Student: What are the two sequences?

Tutor: The target is a YdhG-like domain-containing protein from Anaerolineae: MTDYAVSENEQVQQFLDDLMATDIDKYEIVQQARHIMLACHPQADETIKYGGILFALDEDFGGLFVSKHHVKFDFTQGYKLDDPENLLEGSGEFRRHLKFKSEADVTEKQLRFFIEQAES

The starting binder is a nanobody, numbered sequentially rather than by an antibody scheme: QVQLVETGGGLVQAGGSLRLSCAASGNISSLGVMGWFRQAPGKQRELVAAIDIFGDRDYADSVKGRFTISRDNTKGSVYLQMNSLKPEDTAVYYCAAADDFDFDYDYEYWGRGTQVTVSS

The two are predicted to dock like this:
């Protein structure tokens, strides 16, 4: 937990280093969510796209995005995910997301539960 | 900072079509959502359609099946194709955008609007 994996993608690692320098609270949220994603899917490819970290398995799965108000984990095909507690947000046809304002939100909103639903 | 400029408004007979365009300038690479709002005299501004940088879309119920939103992420442009227009579609149409791609969140950037008038 205290030692997060270094990204093999230099642009991703630069994004993380920059975030650590400018917003430590959101950096910790991003790294905890990223840790869960990589623990569940060590083969995930990380890239920078649209100002955030995009994760791909066979296809784009989702990504981590930072805004003024929160960190968001976005699921490309979130409408397909099993969501028995109605934790996912989003009004679009396909995409759903979880919003995190603190590290506790990552666990309380059950990020791992949704990440584990990914198909390889 | 982002500036938005709308074009394509005008007068059209009921049953007709119009295509609105909105061009963004400035720091457009971070725009997570772009969309169209409308406001008729004496009424509150309402969402018409929005599209995020991934291409997912959200439409007001009153325009579903008649209006189509699209965007060109590289140009920072968003378009609204309006078909089967009705007099109740008469309003000032505003282009809007935000850095976040939550369709329900506060839009940060607004155009000056373009008048659409649908005569019976």
């Amino acid at each position: 937990m205290t030692d997060y994996a270094v990204s093999e993608n230099e642009q991703v690692q630069q994004f993380l280093d920059d975030l650590m320098a400018t917003d430590i609270d959101k950096y910790e949220i991003v790294q905890q969510a990223r840790h869960i994603m990589l623990a569940c899917h060590p083969q995930a490819d990380e890239t920078i796209k649209y100002g955030g970290i995009l994760f791909a398995l066979d296809e784009d799965f989702g990504g981590l995005f930072v805004s003024k108000h929160h960190v968001k984990f976005d699921f490309t095909q979130g409408y397909k995910l099993d969501d028995p507690e109605n934790l996912l947000e989003g009004s679009g046809e396909f995409r759903r997301h979880l919003k995190f304002k603190s590290e506790a939100d990552v666990t309380e909103k059950q990020l791992r539960f949704f990440i584990e639903q990914a198909e390889s | 900072q982002v500036q938005l400029v709308e074009t394509g408004g005008g007068l059209v007979q009921a049953g007709g079509s119009l295509r609105l365009s909105c061009a963004a300038s400035g720091n457009i690479s971070s725009l997570g959502v772009m969309g169209w709002f409308r406001q008729a005299p004496g009424k509150q501004r309402e969402l018409v359609a929005a599209i995020d940088i991934f291409g997912d879309r959200d439409y007001a119920d009153s325009v579903k099946g008649r209006f189509t939103i699209s965007r060109d992420n590289t140009k920072g442009s968003v378009y609204l194709q309006m078909n089967s227009l009705k007099p109740e579609d008469t309003a000032v149409y505003y282009c809007a955008a935000a850095d976040d791609f939550d369709f329900d969140y506060d839009y940060e950037y607004w155009g000056r609007g373009t008048q659409v008038t649908v005569s019976s």

Student: Where do they meet?

Tutor: At target strand residues including F65, K72 and K99, and loop residues including Y50 and S91 through R95. The binder uses CDR2 (position 53 and its neighbors) and CDR3 (around 100 to 105). Every structure and binding effect here comes from computation, not experiment. Each round is compared with the baseline, the best design so far.

Student: Binder I53 rests against target Y50. How does I53V change binding?

Tutor: Predicted binding stays about level, so the baseline stands. Valine still reaches Y50, suggesting the extra carbon is dispensable.

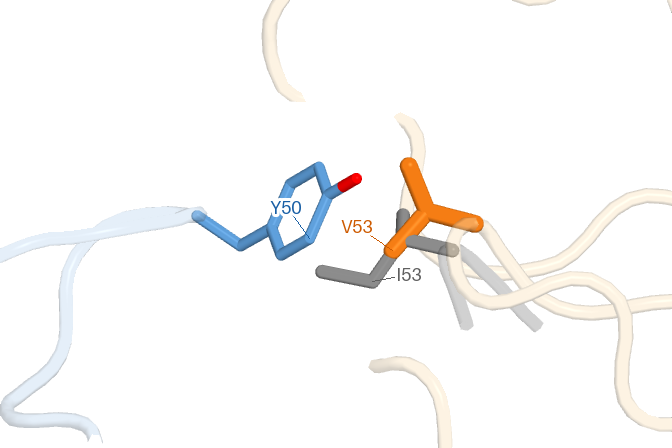
I53V beside target Y50, with the old side chain gray, the new one orange and target residues blue. In every panel, a dashed line is a polar contact in that particular model; the description keeps to bonds found in a majority of the models.

Student: Binder F54 packs against target Y50, F65 and R95. Does F54I qualify as an improvement?

Tutor: It doesn't; predicted binding goes down. Isoleucine keeps Y50 and R95 but loses F65, and binder Y105 leaves target H69. A broad ring probably spans this patch better.

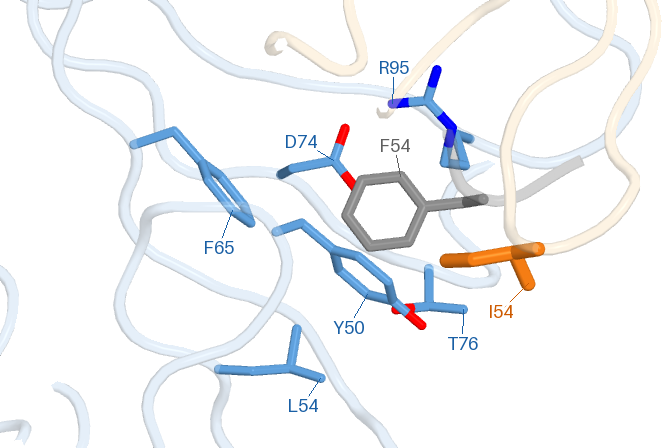
F54I among target Y50, F65 and R95.

Student: Binder D58 touches and hydrogen-bonds to target S91. Does D58K hurt?

Tutor: No, it is predicted to help, and joins the baseline. Lysine keeps both interactions, and binder D104 gains a hydrogen bond to S91, though Y105 leaves H69. Positive charge may suit a target loop carrying E89 and E93.

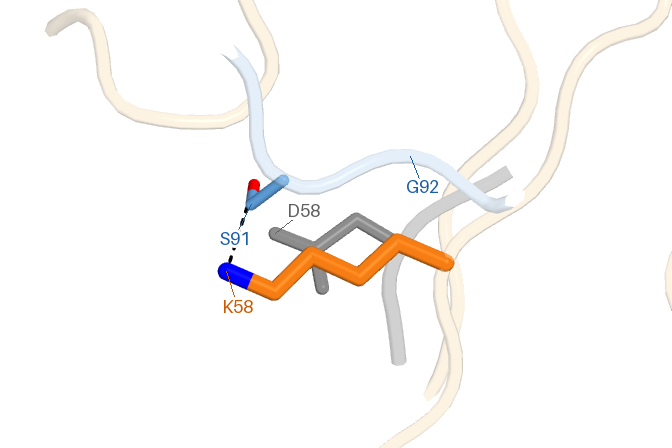
D58K near target S91 and G92.

Student: Binder F54 covers its patch, D102 forms a salt bridge with target K99 near the like-charged E89, and D104 bonds to S91. What follows from F54Y, D102Y and D104E?

Tutor: Predicted binding becomes much weaker, with no dependable placement of the binder. Losing the K99 charge pair could contribute, but the substitutions can't be separated.

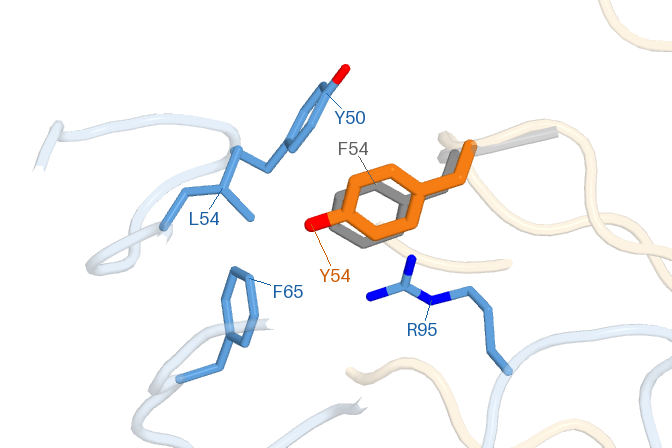
F54Y with target Y50, F65 and R95.

Student: Binder D56 nestles against target G92 through R95, hydrogen-bonding to the backbone of E93, F94 and R95. With I53 and F54 on Y50, would I53F, F54L and D56S raise or lower binding?

Tutor: Lower it sharply, by prediction, and the docking becomes uncertain. Serine probably can't replace a carboxylate that accepts several backbone hydrogen bonds, though its neighbors change too.

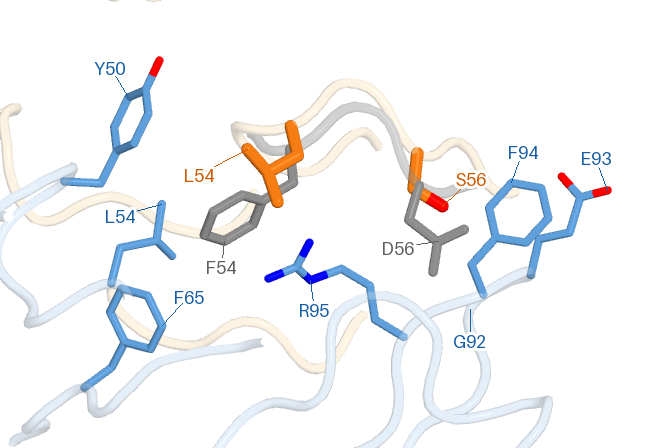
D56S and F54L with target Y50, F65 and G92 through R95.

Student: Binder D52 grazes target R95, R57 pairs backbone to backbone with E93, and F103 lies on G92. How do D52E, R57H and F103Y change things?

Tutor: They erode predicted binding. Yet E52 gains a salt bridge to R95, H57 keeps the backbone bond and adds packing on E93, and Y103 stays on G92. These contacts don't explain the decline.

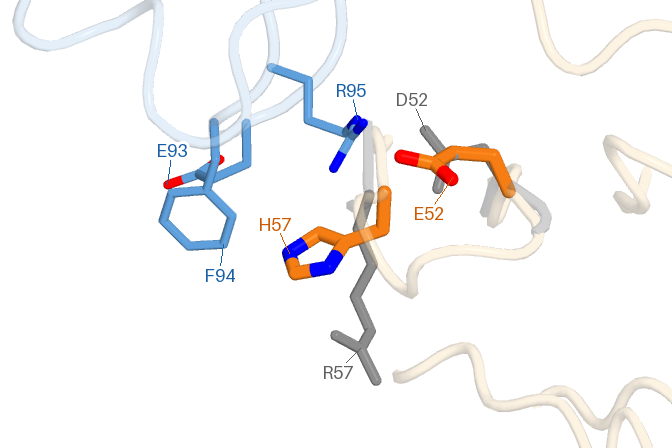
R57H and D52E near target E93, F94 and R95.

Student: Binder F54 sits on its patch, D56 holds the loop, and Y105 now touches target H70. Do F54Y, D56R and Y105L make the cut?

Tutor: They don't; predicted binding plunges, and no reliable arrangement emerges. Arginine can't accept the backbone hydrogen bonds as aspartate does, which is one plausible cause.

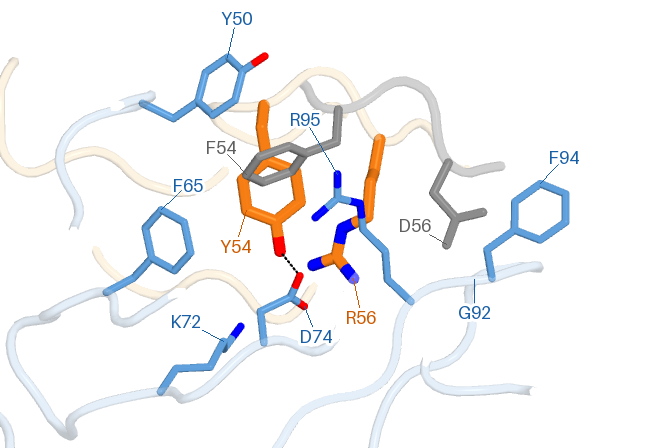
D56R and F54Y with target Y50, F65, F94 and R95.

Student: Binder I53 still touches target Y50. Does I53V hurt now that K58 is present?

Tutor: No, it is predicted to be essentially neutral and isn't adopted. Valine keeps Y50, and binder Y105 regains H69 without evident benefit.

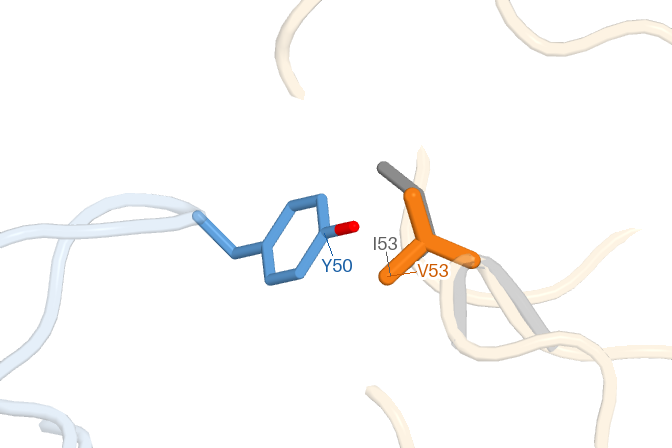
I53V next to target Y50.

Student: Binder D52 skims target R95, I53 meets Y50, and K58 bonds to S91. What comes of D52T, I53L and K58R?

Tutor: Much weaker predicted binding, with the binder's position unresolved. Two of these look conservative, so shape may matter, but no culprit is isolated.

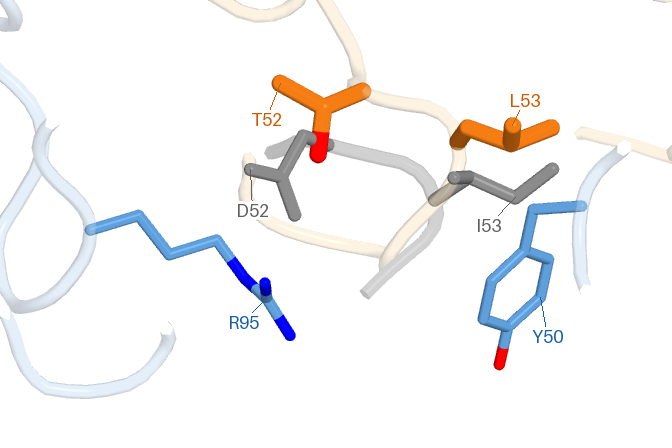
I53L and D52T near target Y50 and R95.

Student: Binder D100 has a salt bridge to target K72, while K58 contacts S91 and Y105 contacts H70. Would K58E, D100N and Y105I raise or lower binding?

Tutor: Lower it greatly, most likely, and the modelled complex is unreliable. Asparagine gives up the charge pairing, and glutamate returns acid to position 58; either could cost.

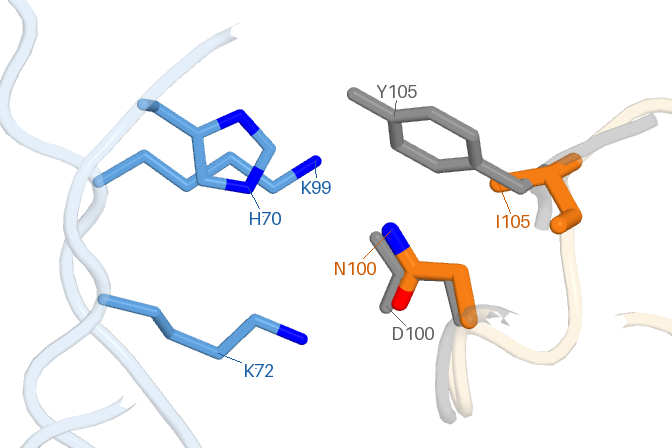
D100N and Y105I laid onto the baseline's pose, with target H70, K72 and K99.

Student: Binder D99 has no lasting target contact. What does D99L do?

Tutor: It leaves predicted binding about as is, and the baseline stands. Leucine finds no steady partner either, so this acid appears dispensable.

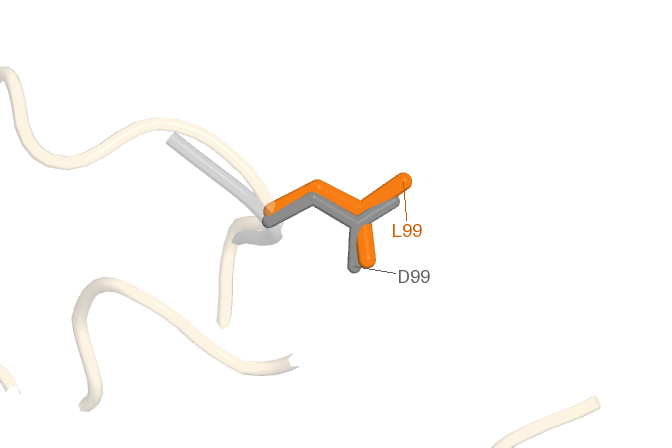
D99L, with no target residue close enough to draw.

Student: Binder R57 bonds to target E93 through its backbone. Is R57E an upgrade?

Tutor: It isn't; predicted binding falls. The backbone bond survives, and binder D100 and D102 even gain contacts with target H70 and H97, respectively. Negative charge near the acidic loop may be the problem.

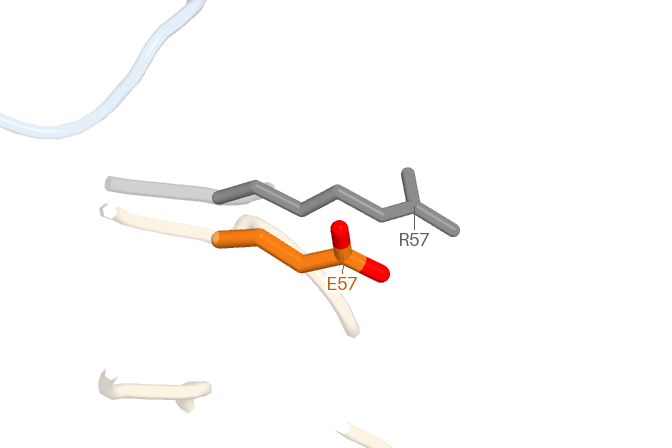
R57E, with no target residue near enough to show.

Student: Binder D100, D102 and D104 engage target K72, K99 and S91, respectively. Do D100E, D102Q and D104F hurt?

Tutor: Yes, predicted binding suffers badly, leaving no trustworthy pose. Two carboxylates vanish and another lengthens, plausibly upsetting CDR3's polar fit.

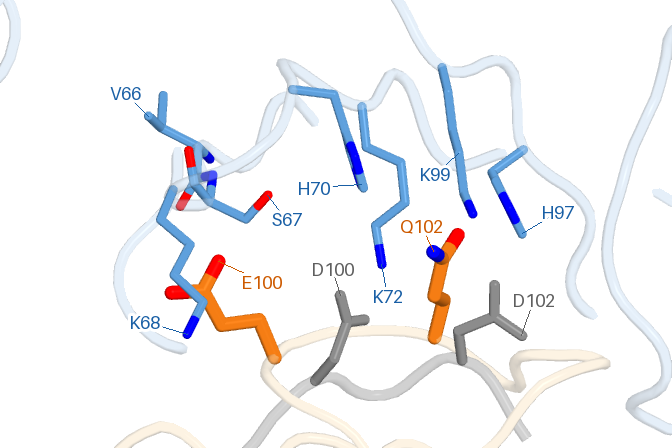
D100E and D102Q near target H70, K72, H97 and K99.

Student: Binder F101 packs against target F65 and K72, F54 shares F65, and D56 grips the loop. What follows from F54L, D56L and F101Y?

Tutor: Predicted binding becomes far weaker, and the binder can't be placed confidently. Leucine's side chain offers the loop no hydrogen bonds, though the ring changes may also matter.

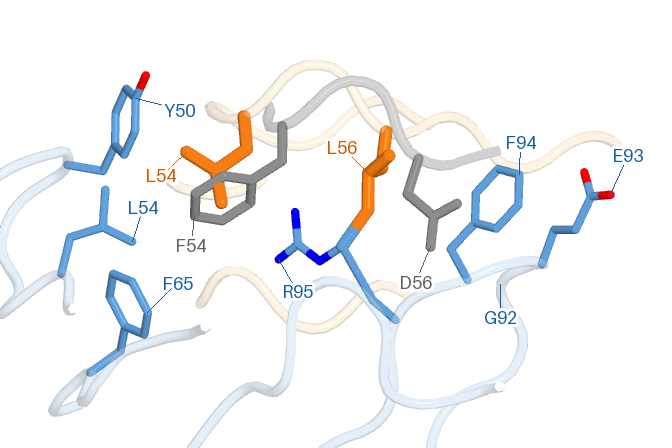
D56L and F54L with target Y50, F65 and G92 through R95.

Student: Take binder D56 on the loop, D100 on K72, and F101 on F65 and K72. Which way do D56E, D100E and F101W move binding?

Tutor: Steeply down, in the prediction. E56 keeps the loop bonds, E100 adds hydrogen bonds to target S67 and H70, W101 adds target D74, and D102 reaches H97. However, binder R57 loses its backbone bond to E93. The larger side chains may push the partners out of register.

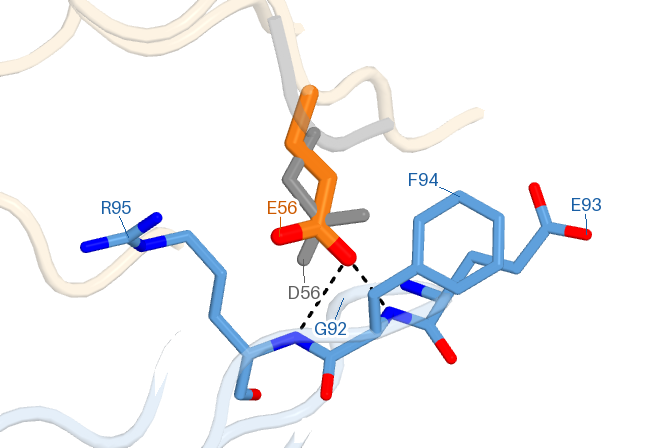
D56E against target G92 through R95.

Student: Binder D56 and R57 hold the target loop, and D102 pairs with K99. How do D56L, R57Y and D102T affect binding?

Tutor: They erode predicted binding severely, and no convincing complex forms. Both CDRs lose a polar anchor, which probably contributes.

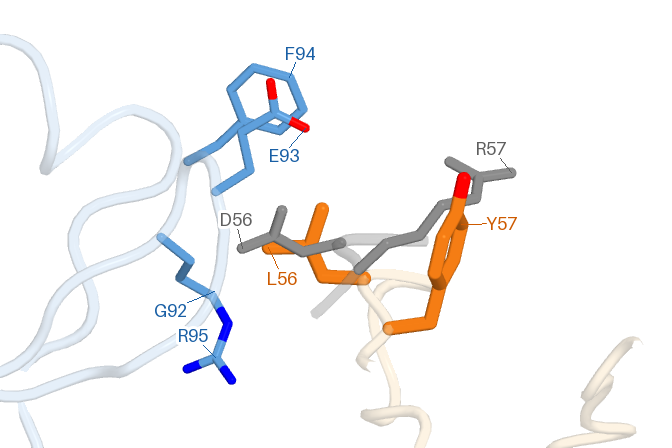
D56L and R57Y beside target G92 through R95.

Student: Binder F54 covers Y50, F65 and R95, D100 pairs with K72, and F103 lies on G92. Are F54E, D100Y and F103T worth keeping?

Tutor: No; predicted binding collapses, and the orientation is in doubt. Two packing rings and a salt bridge go at once, so blame can't be apportioned.

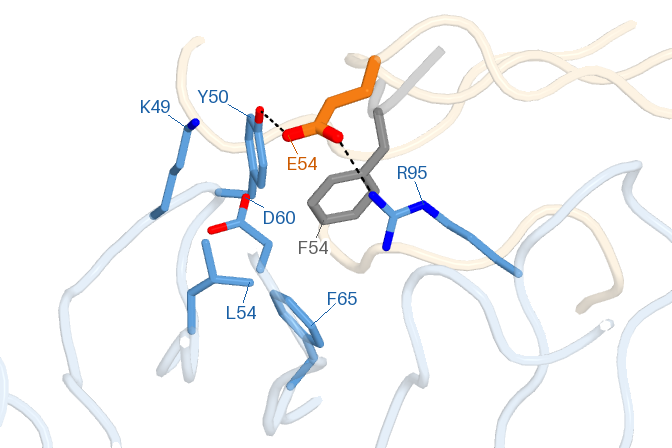
F54E among target Y50, F65 and R95.

Student: Binder V33, in CDR1, and D106, in CDR3, make no steady target contact, while I53 touches Y50. Do V33A, I53V and D106P hurt?

Tutor: No, they are predicted to help, and all enter the baseline. V53 keeps Y50, A33 and P106 still lack steady contacts, and binder D102 gains target H97. I53V alone was neutral, which points to the other two or the combination. Proline might stiffen CDR3, but that is conjecture.

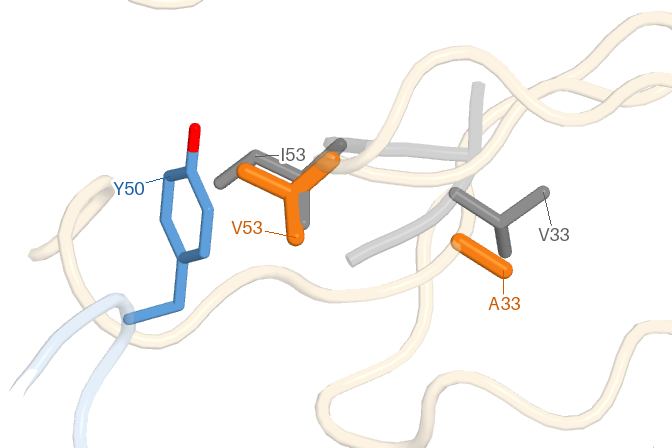
I53V and V33A, with target Y50.

Student: Binder F103 lies on target G92. What consequence does F103Y alone have?

Tutor: Predicted binding becomes much weaker, with no secure pose. The added hydroxyl may be poorly accommodated. Tyrosine did keep its G92 contact in the earlier, also unfavorable, combination, so an outright clash is uncertain.

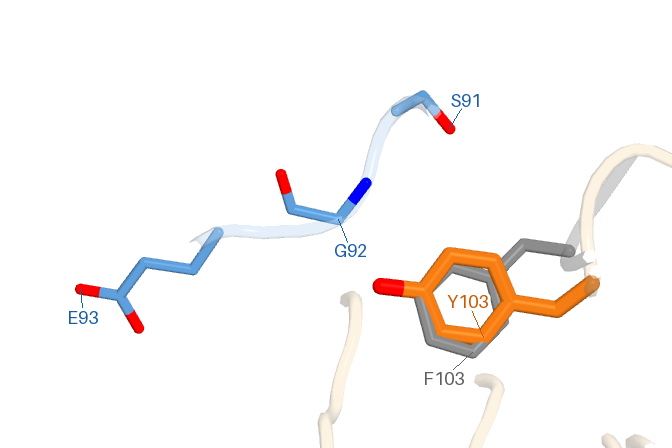
F103Y near target S91, G92 and E93.

Student: Which design comes out best overall?

Tutor: The one carrying V33A, I53V, D58K and D106P. Its predicted binding is far better than the start's, with moderate confidence in the interface: QVQLVETGGGLVQAGGSLRLSCAASGNISSLGAMGWFRQAPGKQRELVAAIDVFGDRKYADSVKGRFTISRDNTKGSVYLQMNSLKPEDTAVYYCAAADDFDFDYPYEYWGRGTQVTVSS

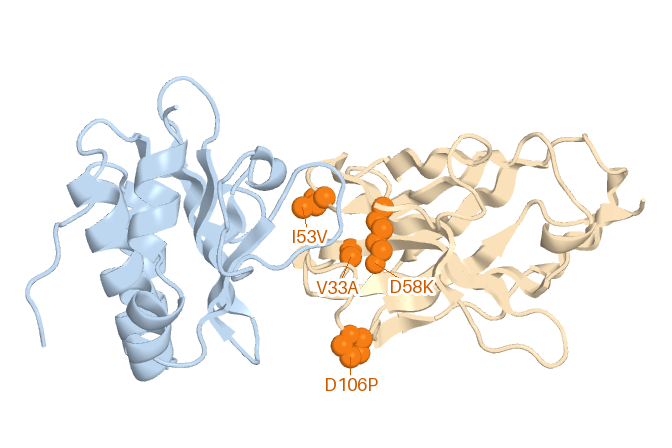
The whole final complex, target pale blue and binder pale orange, with side chains that differ from the start as orange spheres.

Student: So what does this target want?

Tutor: In CDR2, the predictions favor valine or isoleucine at 53 against target Y50, phenylalanine at 54 across Y50, F65 and R95, and aspartate at 56 for the loop backbone. They prefer arginine at 57 and lysine at 58 over acids. In CDR3, they favor aspartates at 100, 102 and 104 facing K72, K99 and S91, and phenylalanines at 101 and 103 against F65 and G92. Support for positions 56, 100, 101, 102 and 104 comes only from contacts and combined substitutions.

The predictions argue against losing the ring at 54, adding a hydroxyl at 103, or changing several anchors together, even when that adds contacts.